Student: What surface does this nanobody cover on the PemK-like protein from Acidithiobacillus?

Target: MNIERMDPGDVVYGPFPAKVIKDATKMNHYCLVLSVDRDSGLFLAAIGTSNHIDSSPLPTELLVSRQEDIRKAKLKKPTRFDVSEMAWLSADVFVECGNIRFSQKLIYGFFKSCKAAGLLKEEEYD

Starting nanobody: QVQLQESGGGLVQAGGSLRLSCVASGRLSSDYIWVWFRQAPGKERKFVAAILGTMPFSAESVKGRFTISRDNAKNTVHLQMNSLKPEDTAVYYCHSDNLDSDEDYWGKGTQVTVSS

Backbone model:
Amino acid sequence: MNIERMDPGDVVYGPFPAKVIKDATKMNHYCLVLSVDRDSGLFLAAIGTSNHIDSSPLPTELLVSRQEDIRKAKLKKPTRFDVSEMAWLSADVFVECGNIRFSQKLIYGFFKSCKAAGLLKEEEYD
Amino acid sequence: QVQLQESGGGLVQAGGSLRLSCVASGRLSSDYIWVWFRQAPGKERKFVAAILGTMPFSAESVKGRFTISRDNAKNTVHLQMNSLKPEDTAVYYCHSDNLDSDEDYWGKGTQVTVSS
Repeated sequence: MNIERMDPGDVVYGPFPAKVIKDATKMNHYCLVLSVDRDSGLFLAAIGTSNHIDSSPLPTELLVSRQEDIRKAKLKKPTRFDVSEMAWLSADVFVECGNIRFSQKLIYGFFKSCKAAGLLKEEEYD
Repeated sequence: QVQLQESGGGLVQAGGSLRLSCVASGRLSSDYIWVWFRQAPGKERKFVAAILGTMPFSAESVKGRFTISRDNAKNTVHLQMNSLKPEDTAVYYCHSDNLDSDEDYWGKGTQVTVSS
């Protein structure tokens, strides 16, 4: 997809390096866009998984599990986005799906997850 | 106590622009989210845009038209509103929230009216 059309809170689908999921056999994942660098054509992605969906999310995780939210985000099933597992990836190998910007609850959860993952570390200690 | 004060509202023709400001009376730490909400008469308050640190978010209905920005040195958040439509008519509220505690602040609101 074109990096110029990509924004934080987008849900996209494409290849994610399997660096933390020890036995990951699947190349493609739903990913949550955390940040966009238009000059480099890269975006910061958090990996999505549908595994262990019944478990409470960790502070660094955003859970999309309500049926209306799944539908609006254009996900196929309940998905857990792990903001602590992120990578800068090329937008050109990803497909646009949906976004989470329709829900104040999901937006606040997005920010809480980013804060818990340390993405805002320098700005947290004025 | 921190107080939030909005400014920059007013009457504008459709297609026009306005710039809202929200000033905090004291410094809020960088882990506070700043949010713009709006409320049309008889409607529920709706999310417009938010910023945490340098990470902005906008509602889909205003994406590409409204831009939120933050000036930490002045304890101020701005909402630049371009290509205004009559459906943008509302009272716009500034809100700031510490996501880890019960500490949050609301402004009194500023009226934006977009005539056709």

Tutor: Mainly a helix bearing the target's Ile107, Tyr108, Phe110, Phe111 and Lys115, plus loop residues Pro8, Arg101 and Leu120. Numbering is sequential along each chain, not an antibody scheme. Every structure and outcome here reflects a prediction of the interface rather than a lab measurement.

Student: How does the first step fare, Leu52 to Asn in the binder's CDR2?

Tutor: It ranks worse than the start, which remains the running best. Leucine rests against the target's Phe111 and Leu120, while asparagine keeps only Leu120. A polar amide probably suits this greasy patch poorly.

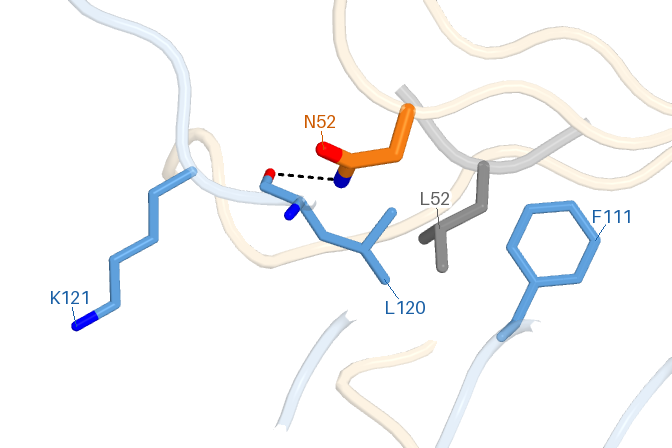
Leu52 to Asn, with the old side chain gray, the new one orange, and target Phe111, Leu120 and Lys121 blue. These views use one predicted model apiece and draw its polar contacts as dashes; a bond that most other predictions lack is treated as absent in the text.

Student: And Ser30 to Gly, in CDR1?

Tutor: That ranks about level, so serine stays. It only grazes the target's Glu123 and Glu124, and glycine only grazes Glu122, so little seems to depend on this side chain here.

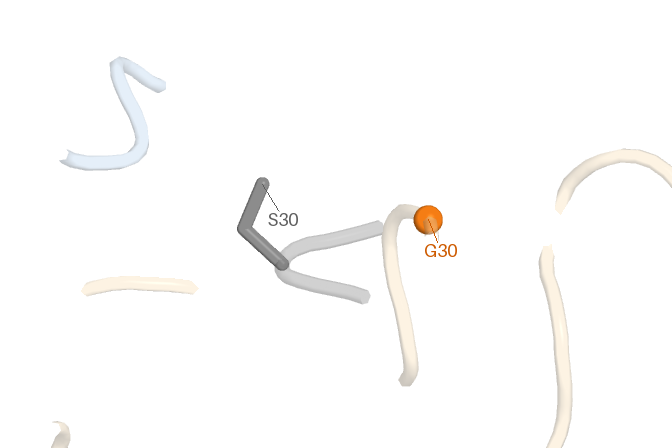
Ser30 to Gly, with the old binder laid onto the new pose and no target residue close enough to draw.

Student: What about Ala50 to Met with Gly53 to Phe, both in CDR2?

Tutor: The pair ranks worse. Methionine adds the target's Ile107 to alanine's Phe111 contact, and phenylalanine reaches Leu120, Lys121, Glu122 and Tyr125 where glycine has no lasting partner. But binder Asp31, Met55 and Phe57 lose some packing, so the added bulk may disturb the fit.

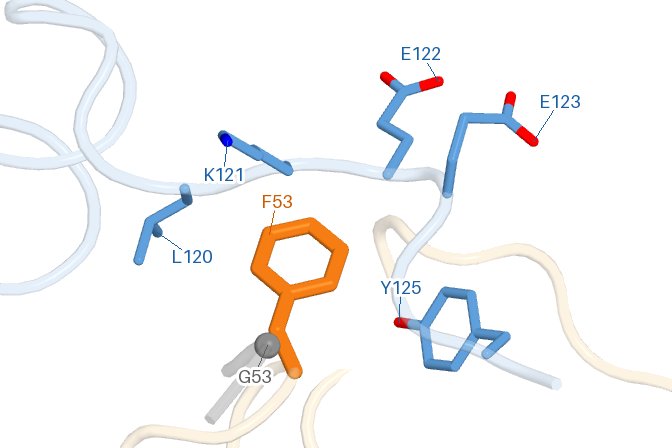
Gly53 to Phe, beside target Leu120, Glu122 and Tyr125.

Student: Suppose Asp31 to Gly in CDR1 and Leu52 to Asn come with CDR3's Leu99 to Ala and Asp100 to Glu?

Tutor: That ranks far worse, with no reliable placement of the binder. Originally, both aspartates form salt bridges with the target's Lys115, and both leucines touch its Phe111. Charge pairing and nonpolar cover may suffer together, but the blame cannot be divided.

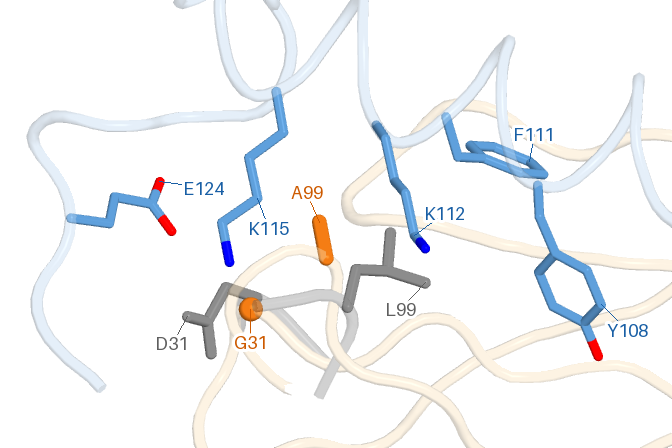
Leu99 to Ala and Asp31 to Gly, with target Tyr108, Phe111, Lys112 and Lys115.

Student: How about Leu52 to Val?

Tutor: It ranks better and becomes the running best. Valine keeps the target's Phe111 and Leu120 and adds Phe110 and Cys114, perhaps because a compact nonpolar group lets the loop settle closer. Hydrogen bonds also appear from binder Ser30 to the target's Leu120 backbone, and from binder His95 to target Tyr108.

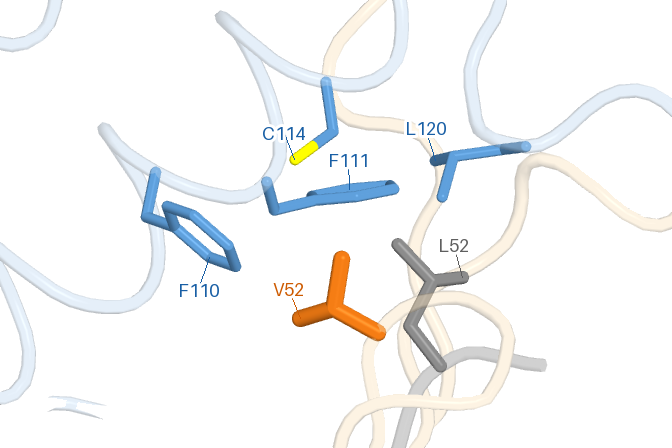
Leu52 to Val, among target Phe110, Phe111, Cys114 and Leu120.

Student: What comes of Pro56 to Met in CDR2, with Leu99 to Trp?

Tutor: The design ranks far worse, and the binder shifts. Proline brushes the target's Pro8, whereas methionine finds no steady partner. Tryptophan keeps target Tyr108 but trades Phe111 for Lys112. Its bulk or the loss of proline's stiffness could be responsible.

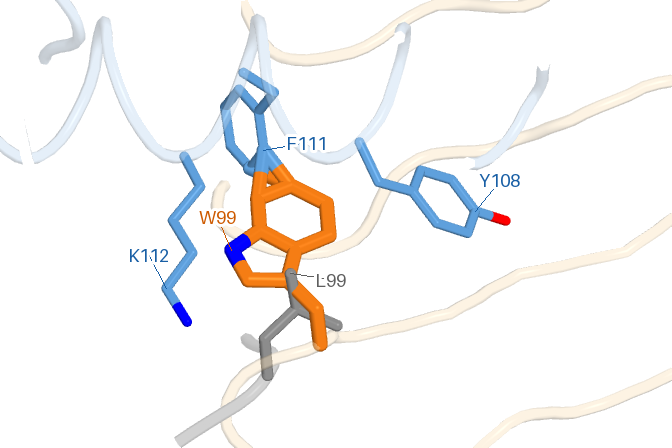
Leu99 to Trp, near target Tyr108, Phe111 and Lys112.

Student: And Met55 to Ala in CDR2, with Asp100 to Tyr?

Tutor: Together they rank far worse, leaving the pose uncertain. In the running best, methionine lies against the target's Leu34 and Phe110, and aspartate pairs with its Lys115. Alanine lacks the reach and tyrosine the charge, and either loss might matter.

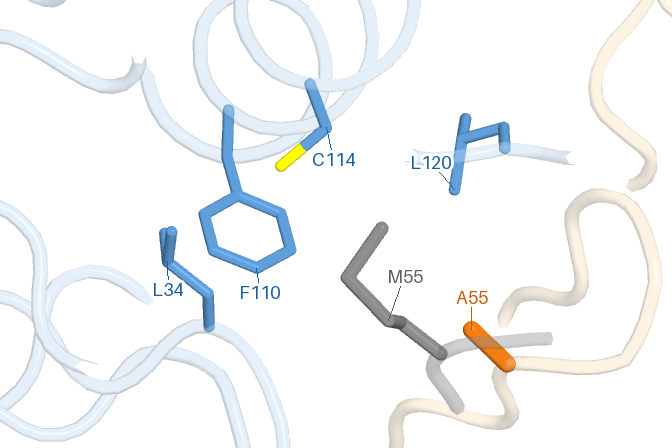
Met55 to Ala, with target Leu34, Phe110, Cys114 and Leu120.

Student: What of Ile33 to Arg in CDR1, with Ser58 to Gly in CDR2?

Tutor: This also ranks far worse, without a dependable pose. Isoleucine sits against the target's Tyr108 and Phe111, while serine merely skims its Arg101. A long, charged side chain may fit those rings badly, though glycine could also loosen the loop.

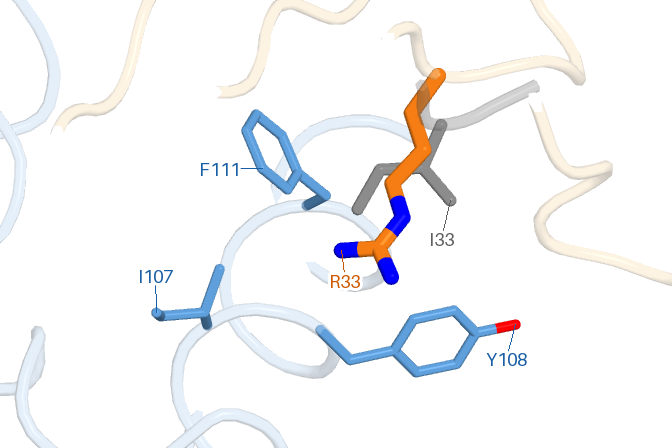
Ile33 to Arg, beside target Ile107, Tyr108 and Phe111.

Student: How does Gly53 to Arg do?

Tutor: It ranks worse. Glycine hardly meets the target's Leu120; arginine leans on it, hydrogen bonds to its backbone and forms a salt bridge with target Glu122. However, it approaches the target's positive Lys115, and binder Ser30 loses its hydrogen bond. Those costs may outweigh the gains.

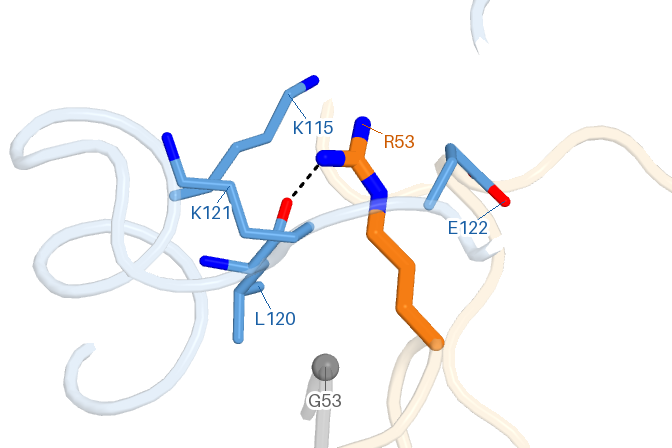
Gly53 to Arg, with target Lys115, Leu120, Lys121 and Glu122.

Student: And Ile33 to Ala alone?

Tutor: That swap ranks far worse. Alanine keeps the target's Phe111 but loses Tyr108, and binder Val52 loses target Phe110. In this setting, a methyl group seems too small to cover both rings that isoleucine spans.

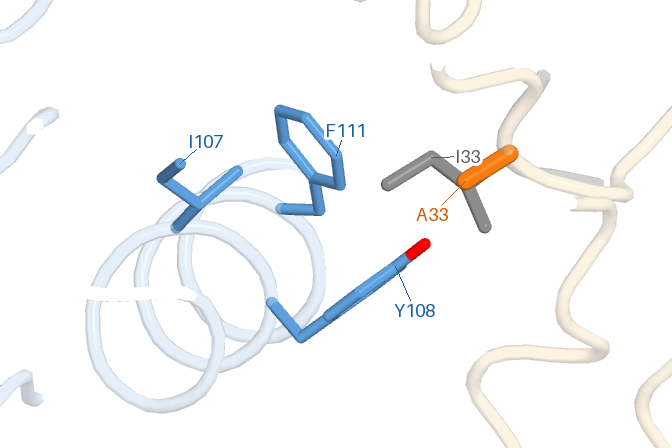
Ile33 to Ala, near target Ile107, Tyr108 and Phe111.

Student: What if Val52 to Phe accompanies Gly53 to Arg?

Tutor: The combination ranks better, and both swaps enter the running best. In a shifted pose, phenylalanine keeps the target's Phe111 and Leu120, exchanging Phe110 and Cys114 for Lys115. Arginine again bonds to the Leu120 backbone, and binder Ser30 now hydrogen bonds to target Glu122. Since arginine alone ranks worse, the ring may supply the gain or make arginine useful.

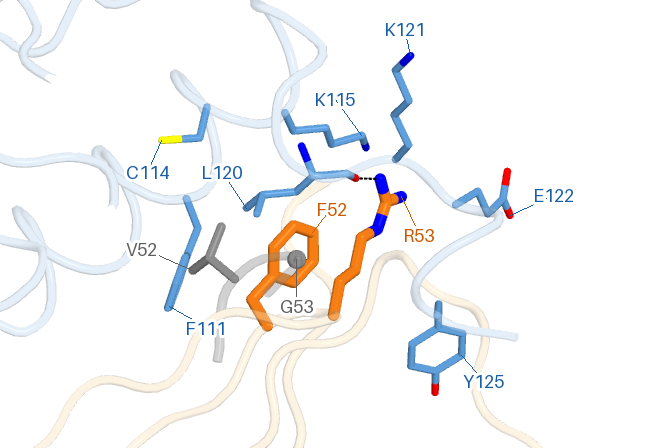
Val52 to Phe and Gly53 to Arg, with target Phe111, Lys115, Leu120 and Glu122.

Student: From there, what about Phe52 to Ile, Arg53 to Glu, Ser58 to Pro and Leu99 to Ile?

Tutor: This step ranks far worse, and no trustworthy pose emerges. It removes the ring beside the target's Phe111, reverses the charge beside its Glu122 and constrains the binder's backbone. Repulsion between glutamates is plausible, but no swap is isolated.

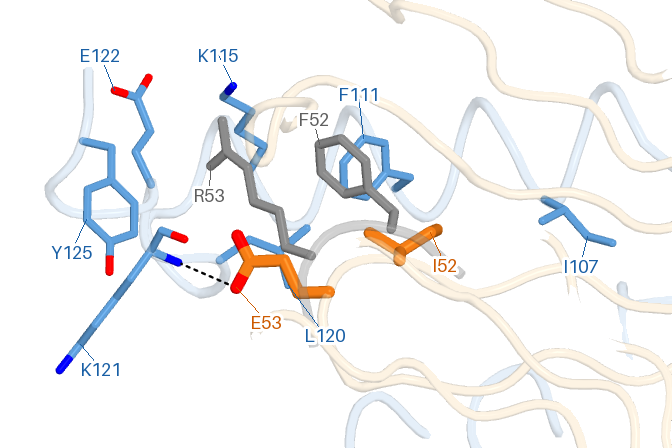
Arg53 to Glu and Phe52 to Ile, with target Phe111, Lys115, Leu120 and Glu122.

Student: And Arg53 to Gly with Phe57 to Tyr, also in CDR2?

Tutor: Again the design ranks far worse, its placement unresolved. Arginine's reach to the target's Leu120 and Glu122 is removed. Phenylalanine nestles among target Pro8, Ile107, Phe110 and Phe111, where tyrosine's hydroxyl may be costly to bury.

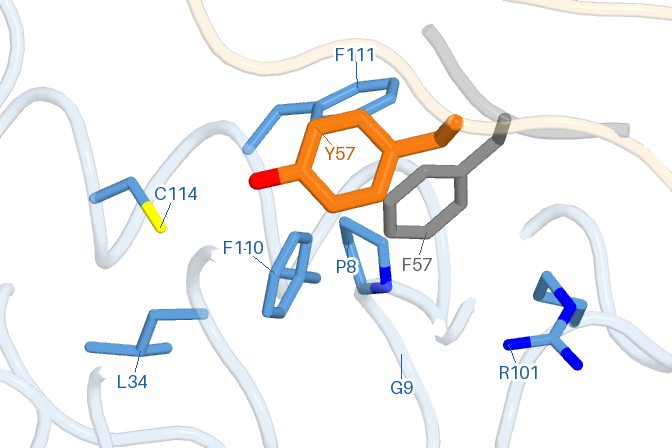
Phe57 to Tyr, among target Pro8, Arg101, Phe110 and Phe111.

Student: What does Arg53 to Lys do?

Tutor: Lysine ranks worse. It still touches the target's Leu120, but loses the backbone hydrogen bond and the Glu122 contact. With charge unchanged, arginine's broad hydrogen-bonding tip appears to be what counts.

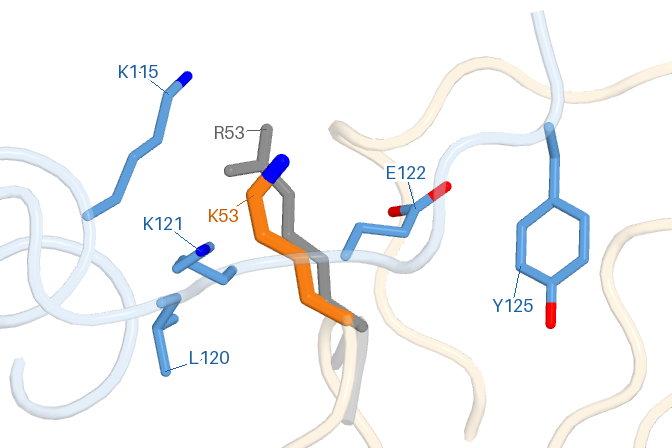
Arg53 to Lys, near target Lys115, Leu120 and Glu122.

Student: How about Met55 to Leu, Phe57 to Leu, Ser58 to Tyr and Leu99 to Ile?

Tutor: The set ranks better and is carried forward whole. Leu55 adds the target's Phe110 to methionine's Pro8, Phe111 and Leu120 contacts. Leu57 keeps phenylalanine's partners except target Gly9. Tyr58 hydrogen bonds through its backbone to target Arg101, while Ile99 keeps target Phe111 and Lys112 but leaves Tyr108. Nonpolar packing may be better distributed, though no single swap earns the credit.

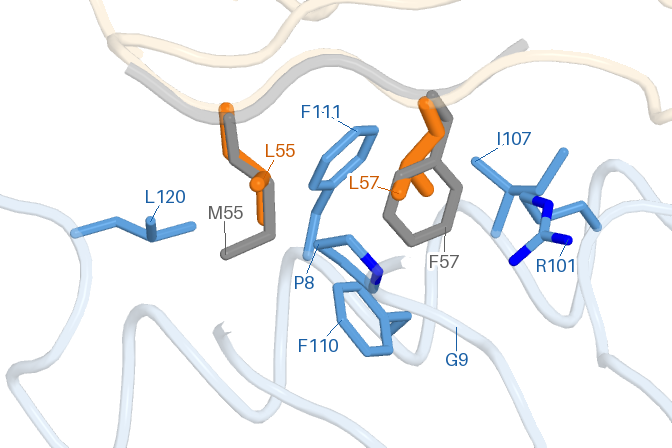
Phe57 to Leu and Met55 to Leu, with target Pro8, Phe110, Phe111 and Leu120.

Student: What follows from Val35 to Leu in CDR1, with Leu57 to Tyr?

Tutor: They rank far worse. Valine sits against the target's Tyr108, which the longer leucine scarcely touches. Tyrosine keeps Leu57's partners and adds target Gly9, so a poor fit at 35 or a buried hydroxyl could be the cost.

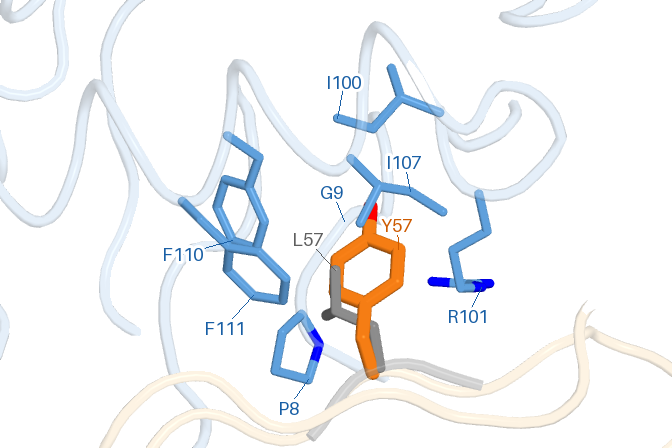
Leu57 to Tyr, beside target Pro8, Gly9, Ile107 and Phe110.

Student: And Leu57 to Tyr with Asp97 to Asn, in CDR3?

Tutor: That too ranks far worse. Tyrosine adds the target's Gly9 and Ile100, while asparagine stays against target Tyr108 without aspartate's hydrogen bond. Tyrosine at 57 is a recurring suspect, although it never appears alone.

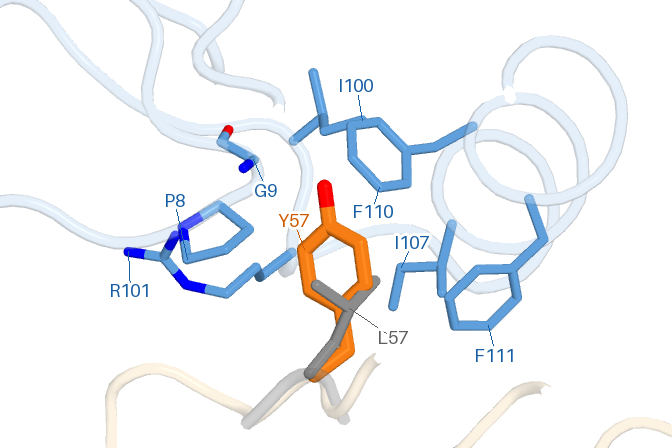
Leu57 to Tyr, with target Gly9, Ile100, Arg101 and Phe111.

Student: What about Ile33 to Ala with Asp97 to Glu?

Tutor: This ranks better and becomes the running best. Alanine now touches both the target's Tyr108 and Phe111, as isoleucine does. Glutamate stays against Tyr108 without the hydrogen bond, and binder His95 gains packing there, while binder Glu60 loses its salt bridge to target Arg101. The contacts don't clearly explain the gain. Since alanine alone ranks far worse earlier, its effect probably depends on glutamate or the intervening swaps.

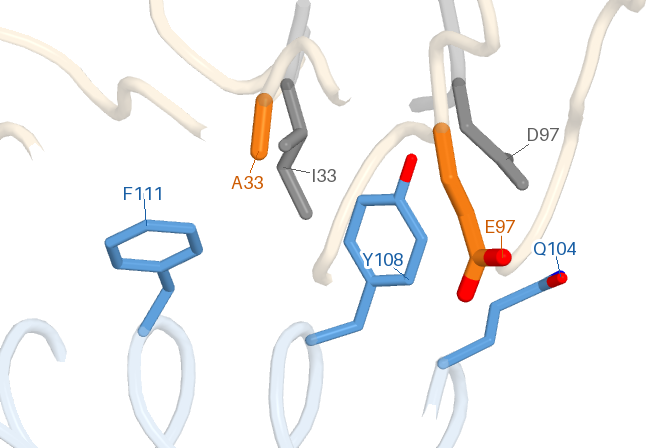
Ile33 to Ala and Asp97 to Glu, with target Gln104, Tyr108 and Phe111.

Student: Where does that leave the design?

Tutor: This is the overall best, ranking far better than the start, with a confidently predicted interface: QVQLQESGGGLVQAGGSLRLSCVASGRLSSDYAWVWFRQAPGKERKFVAAIFRTLPLYAESVKGRFTISRDNAKNTVHLQMNSLKPEDTAVYYCHSENIDSDEDYWGKGTQVTVSS

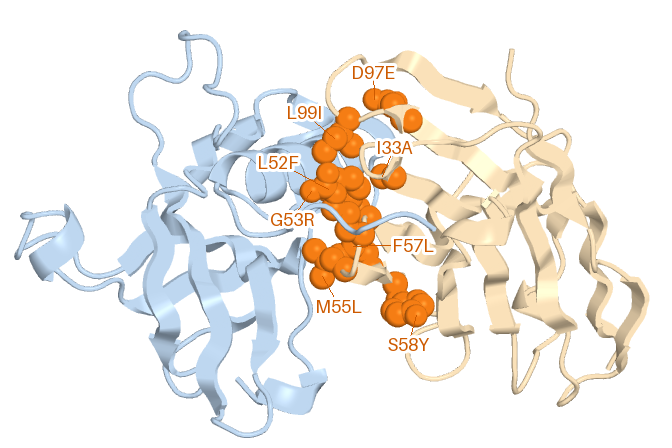
The final complex, with the target pale blue, the binder pale orange and side chains differing from the start as orange spheres.

Student: So what does this target want from a binder?

Tutor: The predictions favor nonpolar cover around the target's Phe111, supplied by binder Phe52, Leu55, Leu57 and Ile99. Binder Ala33, Val35, His95 and Glu97 surround target Tyr108, with Ala33 favored only alongside Glu97 among these designs. At the edges, the favored binder keeps acidic Asp31 and Asp100 for target Lys115, Tyr58's backbone bond to target Arg101, and Arg53, beside Phe52, for the target's Leu120 backbone.

They disfavor asparagine at binder position 52 and lysine in place of Arg53. Less certainly, since these come with other swaps, they disfavor tyrosine at 57, arginine at 33, tryptophan at 99 and removing either acid facing the target's Lys115.